# A minibinder against RhaS, substitution by substitution

A phenylalanine juts from a helix near the C-terminus of the HTH-type transcriptional activator RhaS, amid charged and polar neighbours. Our starting design, a 74-residue minibinder, lays its helices 1 and 3 around that ring, while its N-terminal loop reaches across the adjacent surface. Every structure and binding effect here is a computational judgement of a modelled interface, not a measurement.

Target sequence: MLNSYGMTCKLDTAGSVDSIIQEWTLGELPILDLRMTKQLVAPTLRDSACWNGDHLFLKIVKSGSISIEQNGESRAFGPNSLIITDPLHSYVQIFDESTSLGVLRLSKETLRVRGLPYNFPEVHDGDLSSPDVQAVRDVILMLIDQSSTVSRELGHRLSQQCLDLMDVVLNGESKSGRKRTGAAALVLRAKQVILRLARNPDLDMNWIARELSVSPNYLTRAFKATGQTPMRYLMSVRLGFAAKLLVEQNAKVKEIAFRCGFASSSHFCSVFKRRFGMSPQEFAFTQRASRLPGRQTVKPDQ

Starting binder: SRPEGEPYTPEEMAEDGVGEVDRHLGIYAPYVSDADRARIAELEAELYATTDEDVMSDIIDEQFQIILEALENN

Modelled complex:
Amino acid sequence: MLNSYGMTCKLDTAGSVDSIIQEWTLGELPILDLRMTKQLVAPTLRDSACWNGDHLFLKIVKSGSISIEQNGESRAFGPNSLIITDPLHSYVQIFDESTSLGVLRLSKETLRVRGLPYNFPEVHDGDLSSPDVQAVRDVILMLIDQSSTVSRELGHRLSQQCLDLMDVVLNGESKSGRKRTGAAALVLRAKQVILRLARNPDLDMNWIARELSVSPNYLTRAFKATGQTPMRYLMSVRLGFAAKLLVEQNAKVKEIAFRCGFASSSHFCSVFKRRFGMSPQEFAFTQRASRLPGRQTVKPDQ
Amino acid sequence: SRPEGEPYTPEEMAEDGVGEVDRHLGIYAPYVSDADRARIAELEAELYATTDEDVMSDIIDEQFQIILEALENN
């Protein structure tokens, strides 16, 4: 079971109760609910046929404890601890007898697209003194405990809302207190503003900066570390909404462009093609045609 | 290629749409009737006769819809 997630397992206890692993998906979000016996678990970095190092693990200790060894340091985590581990960076997990935890497996690509941290060279723990972190932890636990029974549509919506809350636990203070870096915190707040207001065609640098009570010049400088401008990020958000709508709805391309905040069809079409390699009309056609059963294409050399 | 963020000119939009539609007419050739091909060609002439980007977008959508309906009916 754990080997399919790029992990190795070594039991430390003879004759103890077997570990119990339950897994399912909430929308696109893989979930694990674990009851672990005393054992060692470590990432498998090289030889797994099921390598999936493009993920993070968010773990919440329900009962018992977990100790994590990394870089010559050992840290212990008791009940209610929230822990983020990145299997690309070696660590060893040691479970006490009868440890129970809930785990989210977070795609690094999904986090990157949402403007969230996705590389954790060191074990990151949530600041349990923060009421916001505690609230998000409790929401995540509720989803872990309840989500195997909800409909697929509701599960998708809940997973998206769960991912929307991730900044609270991924960006929050780790072990060194509540010190924030001004530029990094500003970028995350700006991405949240952009996601909220993206569909408004009038959204511009001045509006975003005003929402954040900073100058446009400072906002631009802060975004340089991300490798893009705020307006480039806004464009990528709008195009993502448009691609989703083109798949999910039978609406005219100009209506979708307007709903996603584009002022002109020609602008929308050109930037959409640059991003996706095809026009919105071709994209919608291809998706709709792919849903027709048994269709064959003309491919003489196939 | 054009700078990111630049709108199509009407000529660029028409040429891009024609190229995409023609490619799919080739791919799905067994399903598309001569009448459907004639209608798509008529729409192509209309596409080059206008500079209204919303009308152009609707024409390209209609061309693809003709191909899709041919697939659905066969």

Each round alters the best design so far, the parent sequence. Substitutions are always in the binder, and residues numbered above 74 belong to the target.

## Around the target's Phe285

Round 1 tests D22N+L68I. Asp22 in helix 1 has no steady target contact, while Leu68 in helix 3 packs against Phe285, Arg288 and Ala289. The variant is predicted to bind better and becomes the parent sequence. Asn22 stays uninvolved and Ile68 keeps the same partners, but elsewhere Gln65 gains a hydrogen bond to Arg288, Glu4 a salt bridge to Arg274, and Asp58 packing against Lys254. Branched isoleucine may seat the helix better, though neither substitution is tested alone.

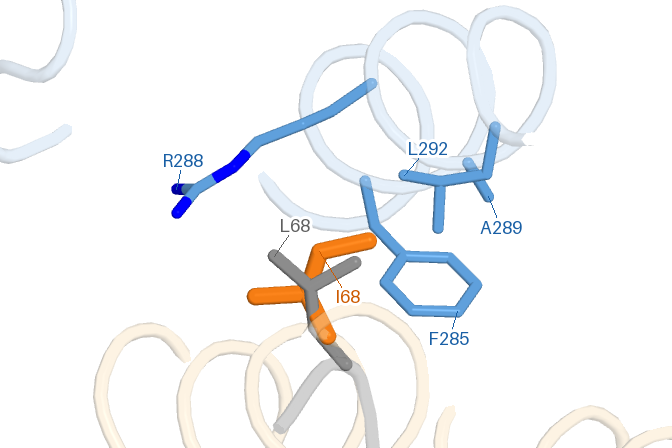
L68I beside Phe285, Arg288, Ala289 and Leu292, with the old side chain gray, the new one orange and target residues blue. Here and below, any dashes link polar atoms that lie close in one sampled model; a bond that most other predictions lack is treated as absent in the text.

Round 2 makes R23H+D58R. Arg23 in helix 1 forms a salt bridge with Glu282, and Asp58 in helix 3 forms one with Lys254. Introducing the pair sharply lowers predicted affinity, and no reliable binding pose emerges. Histidine is short and mostly neutral, and arginine would face a like-charged lysine, so both bridges are probably lost.

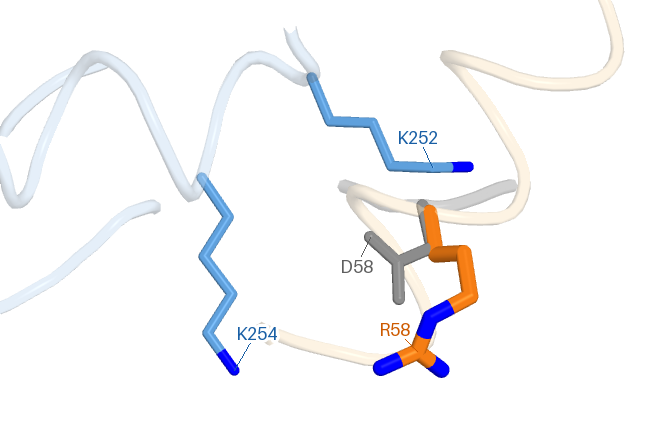
D58R near the target's Lys252 and Lys254.

Round 3 evaluates Y28H+I68M. Tyr28 in helix 1 lies against Phe285 and Thr297, and Ile68 also meets Phe285. The result is modelled as a far looser binder than the parent, again with no dependable pose. A smaller, more polar ring at 28 may cover Phe285 poorly, although this round cannot separate the substitutions.

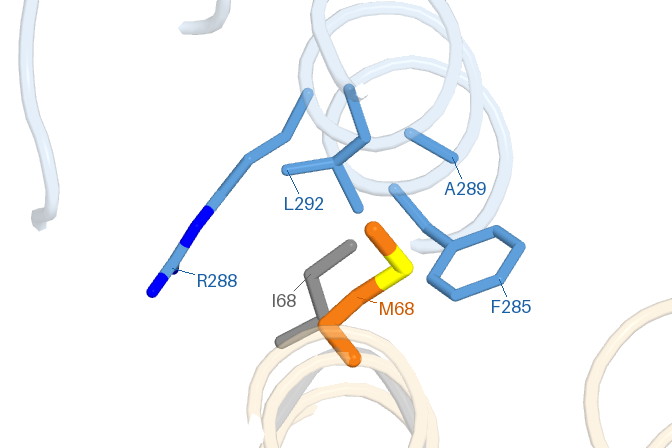
I68M, laid onto the earlier design's pose, with Phe285, Arg288, Ala289 and Leu292.

Round 4 brings E20Q+F64D. Glu20 in helix 1 forms a salt bridge with Lys273, hydrogen-bonds to the side chain and backbone of Ser279, and rests against Glu282 despite their like charge. Phe64 in helix 3 packs against Gln281, Glu282 and Phe285. This variant is expected to be much less able to bind, and its placement is uncertain. Glutamine forfeits the charge pairing, while aspartate would replace a hydrophobic ring with an acid beside Glu282; either could be costly.

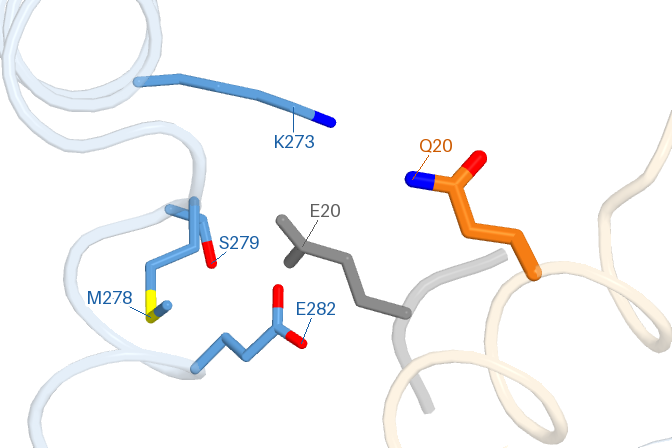
E20Q, overlaid on the earlier design's pose, with Lys273, Met278, Ser279 and Glu282.

Round 5 combines F64Y+I68M, altering two helix 3 residues that touch Phe285. Together they lower predicted affinity. The binder docks differently, with Tyr64 against His267 and Met68 against Arg232. Perhaps the original site has no room for tyrosine's hydroxyl, but contacts in a different pose cannot establish that.

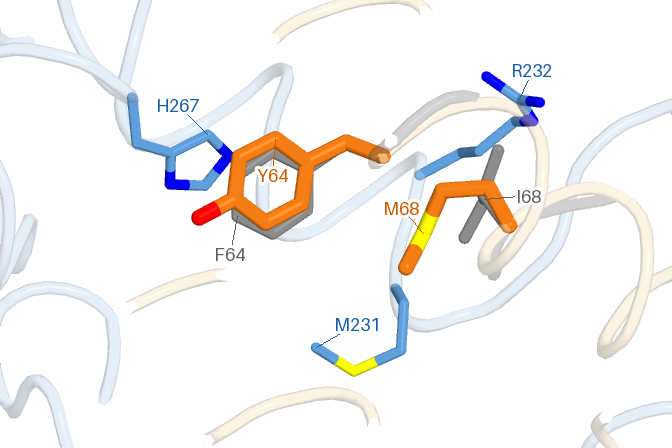
F64Y+I68M near Met231, Arg232 and His267, with the old binder laid onto the new pose.

## The N-terminal loop and helix 1

Round 6 examines E4L+I68M. Glu4 in the loop forms salt bridges with Arg232 and Arg274, and Ile68 contacts Phe285, Arg288 and Ala289. Binding is computed to be about as tight as before, and the parent is retained. Leu4 packs against Arg232 and makes a backbone hydrogen bond to His267. Met68 keeps isoleucine's partners, although Gln65 and Glu72 lose their bonds to Arg288. Methionine thus seems tolerable, casting suspicion on Y28H and F64Y in the earlier rounds.

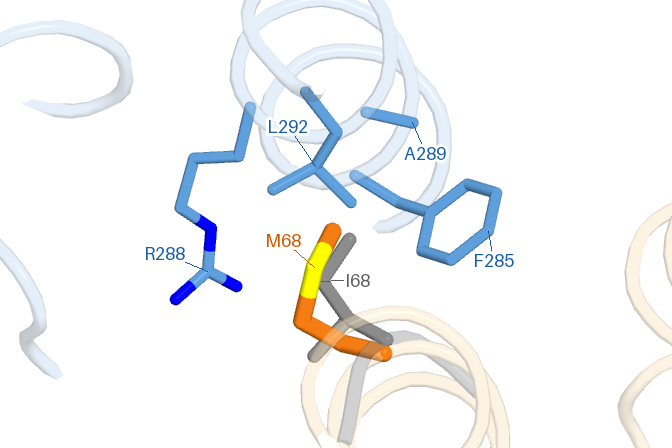
I68M among the target's Phe285, Arg288, Ala289 and Leu292.

Round 7 tries E20F+D61F. Glu20 links Lys273 and Ser279, while Asp61 in helix 3 packs against Val253 and hydrogen-bonds to its backbone. The variant is predicted to be far less able to bind, and no convincing complex forms. Phenylalanine's side chain can make neither residue's polar bonds, and its bulk may add crowding.

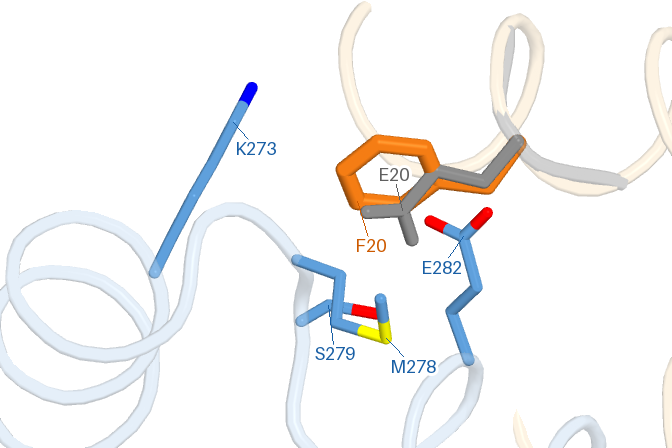
E20F beside the target's Lys273, Met278, Ser279 and Glu282.

Round 8 pairs E20I+Y31F. Glu20 again holds Lys273 and Ser279; Tyr31 in helix 1 lies against Arg295 and Gln296, hydrogen-bonding to the latter's backbone. Introducing both reduces modelled affinity. Ile20 touches only Glu282, and Phe31 only Arg295. Asp61 gains a hydrogen bond to Gln281, but Ile27 and Tyr28 let go of Thr297, and Ile27 loses its backbone bond with Val298. Removing polar attachments at two points plausibly loosens helix 1.

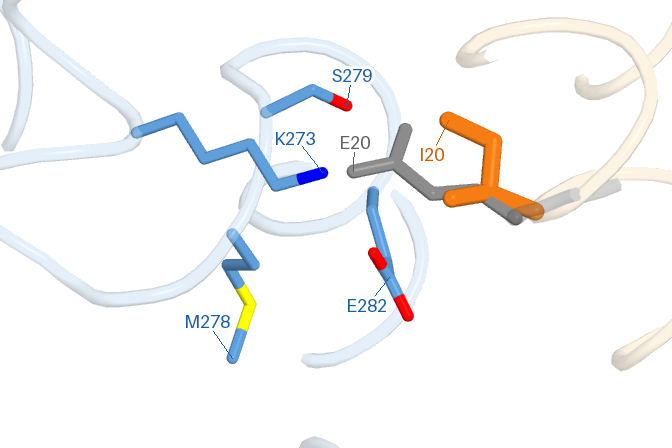
E20I with the target's Lys273, Met278, Ser279 and Glu282.

Round 9 considers M13E+E20M, replacing helix 1's Met13, which rests on Ser266, along with the same Glu20. The resulting binder is expected to be much looser than the parent. Glu13 only grazes Ser266, and Met20 packs against Ser279 and Glu282 without polar bonds. The loop also loses its salt bridge to Arg232 and its backbone bonds to His267 and Ser270. Packing alone seems a poor replacement for the glutamate, though Glu13 may share the blame.

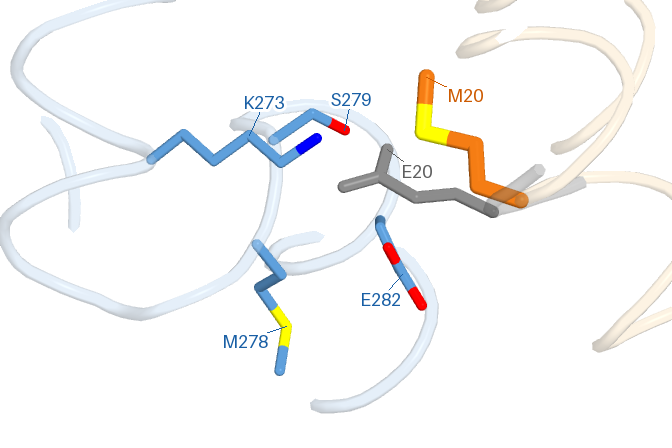
E20M next to the target's Lys273, Met278, Ser279 and Glu282.

Round 10 makes R2N+G26A. Arg2 in the loop brushes Ser270 and Arg274, and Gly26 in helix 1 brushes Val298. The variant is thought to bind about equally well and is not adopted. Asn2 has no lasting contact and Ala26 stays marginal. Glu4 releases Arg274, and Glu53 loses a hydrogen bond to Ser265's backbone, suggesting that these peripheral contacts matter little.

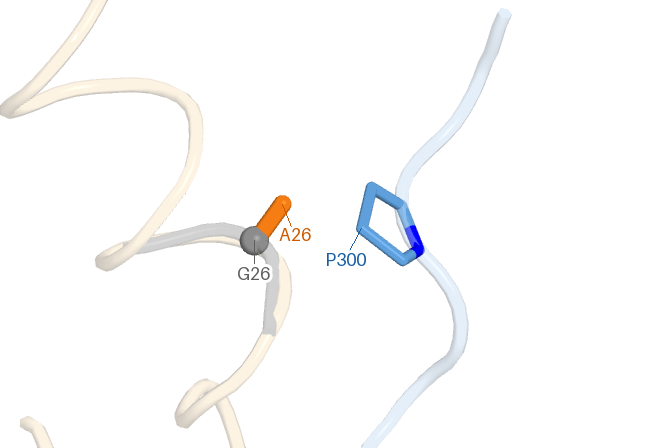
G26A near the target's Pro300.

## Packing along the interface

Round 11 tests Y8M+I67A. Tyr8 in the loop covers Cys269 and Ser270, and Ile67 in helix 3 packs against Phe285. Predicted affinity falls steeply. The binder adopts another pose, where Met8 has no stable partner and Ala67 just reaches Leu188. Giving up a ring and a bulky aliphatic group probably leaves too little packing at the original site.

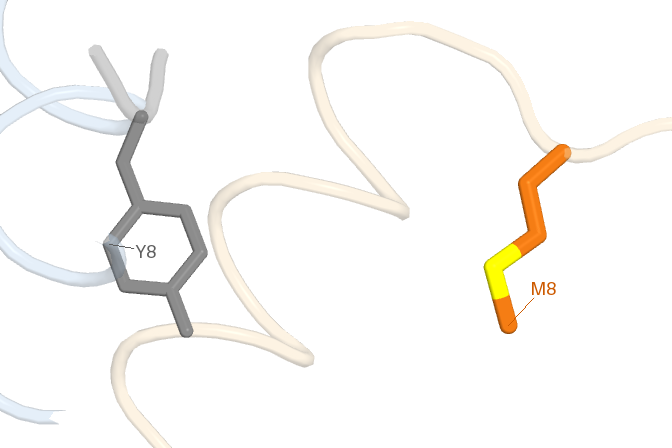
Y8M, with the old binder laid onto the new pose and no target residue close enough to draw.

Round 12 evaluates Y31R+I60A. Tyr31 contacts Arg295 and Gln296, while Ile60 in helix 3 leans on Gln281. The result is modelled as a far looser binder. It docks differently, with Arg31 unengaged and Ala60's backbone hydrogen-bonded to Tyr118. In the original pose, arginine might be repelled by Arg295, and alanine might leave a gap.

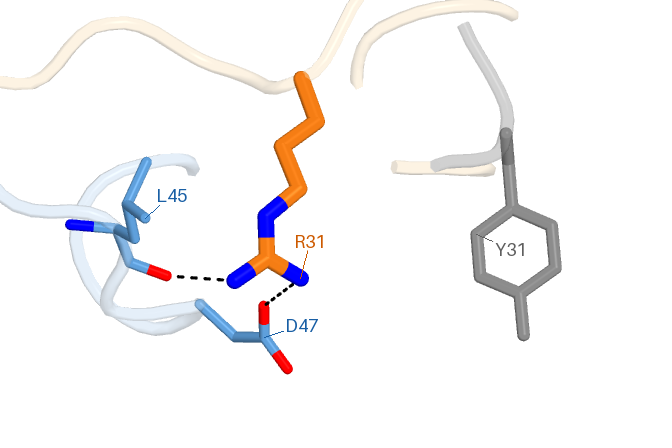
Y31R near the target's Leu45 and Asp47, with the old binder laid onto the new pose.

Round 13 brings M13W+I67L, at the residues touching Ser266 and Phe285 respectively. This variant is predicted to bind better and becomes the parent sequence. Trp13 spreads across Ser265, Ser266 and Cys269, while Leu67 keeps Phe285. Glu4 gains packing against Arg232 and Asp61 a hydrogen bond to Gln281, though Asp54 loses its bond to Ser265. The broad indole, covering several small side chains, is a likely contributor, but its effect is not isolated.

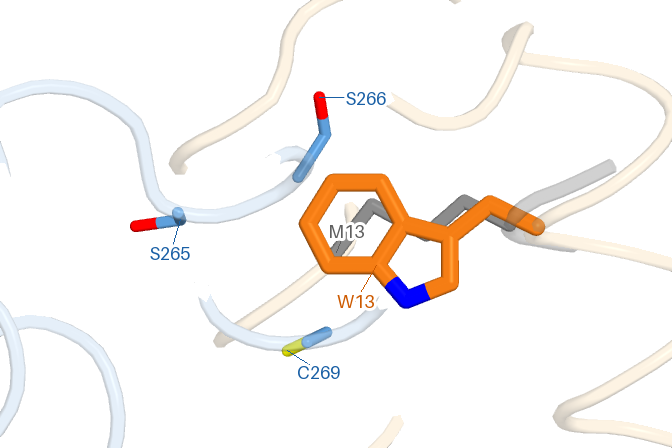
M13W against the target's Ser265, Ser266 and Cys269.

## The polar rim

Round 14 tries H24N+P30E in helix 1. His24 hydrogen-bonds to Glu282 and packs against it and Phe285, whereas Pro30 only skims Val298. Introducing the pair greatly lowers computed affinity. The pose shifts: Asn24 meets Leu188, Glu30 has no steady partner, and Glu4 stops packing against Arg232. These contacts do not reveal which substitution is responsible.

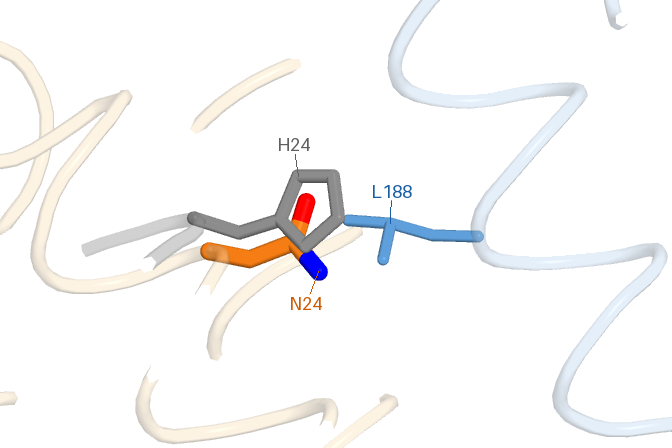
H24N near the target's Leu188, with the old binder laid onto the new pose.

Round 15 examines H24N+D34E, changing the same histidine together with helix 2's Asp34, which has no steady target contact. Binding is expected to be about as tight as the parent's, and the parent stays. Asn24 preserves the hydrogen bond to Glu282 and the packing against Phe285, while Glu34 remains free. Asparagine therefore appears acceptable, implicating P30E in the previous round, perhaps through altered backbone shape.

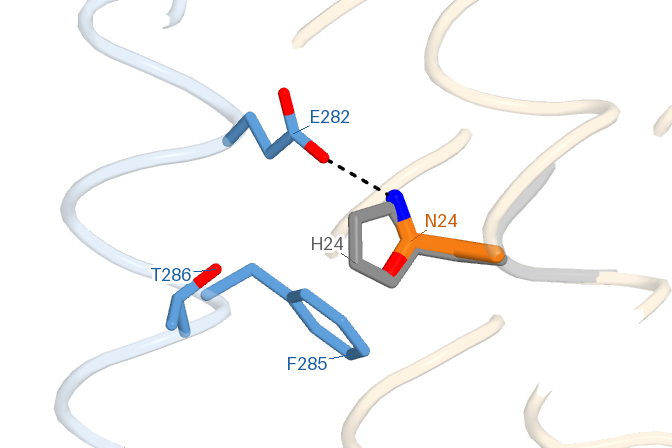
H24N beside the target's Glu282, Phe285 and Thr286.

Round 16 combines P3S+D61F. Pro3 in the loop lightly touches Met235 and His267, and Asp61 hydrogen-bonds to Gln281 and the Val253 backbone. The variant is predicted to be much less able to bind. In a shifted pose, Ser3 is unengaged and Phe61 lies against Asn250, Ala251 and Lys252. Contacts from Glu4, Gly5 and Asp58 are also lost. As in round 7, a ring at 61 may displace the helix, though a more flexible loop could contribute.

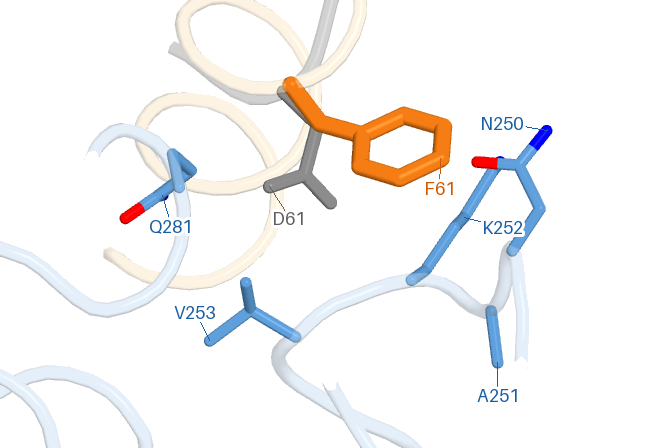
D61F among the target's Asn250, Ala251, Lys252, Val253 and Gln281.

## What RhaS asks of a binder

The best design overall comes from round 13 and carries M13W+D22N+I67L+L68I. It is predicted to bind far better than the start, through a confidently modelled interface.

Final binder: SRPEGEPYTPEEWAEDGVGEVNRHLGIYAPYVSDADRARIAELEAELYATTDEDVMSDIIDEQFQILIEALENN

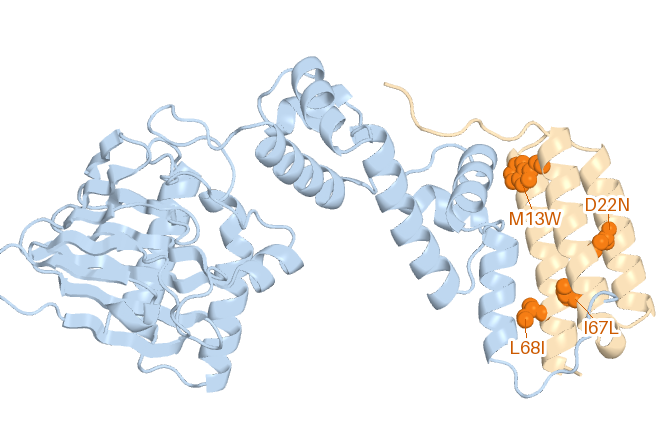
The final complex, with the target pale blue, the binder pale orange and the side chains that differ from the start as orange spheres.

Since substitutions come in pairs, lessons about single positions are inferences. The predictions favor a hydrophobic collar around the target's Phe285: Tyr28 and Phe64, with sizeable aliphatic side chains at 67 and 68, supported by Leu71. They also favor broad rings, Tyr8 and Trp13, over the small residues around Cys269, and Tyr31 beside Arg295 and Gln296.

Around this packing, the models prefer matched polar partners: Glu20 for Lys273 and Ser279, Arg23 for Glu282, Asp58 for Lys254, and Asp61 for Gln281 and the Val253 backbone. Either histidine or asparagine at 24 can hydrogen-bond to Glu282, and positions 2, 4, 26 and 34 appear more forgiving.

The predictions argue against removing the acid at 20, reversing the charge at 58, placing a ring at 61, adding polarity at 64, shrinking 60 or 67 to alanine, and exchanging Pro30 for glutamate.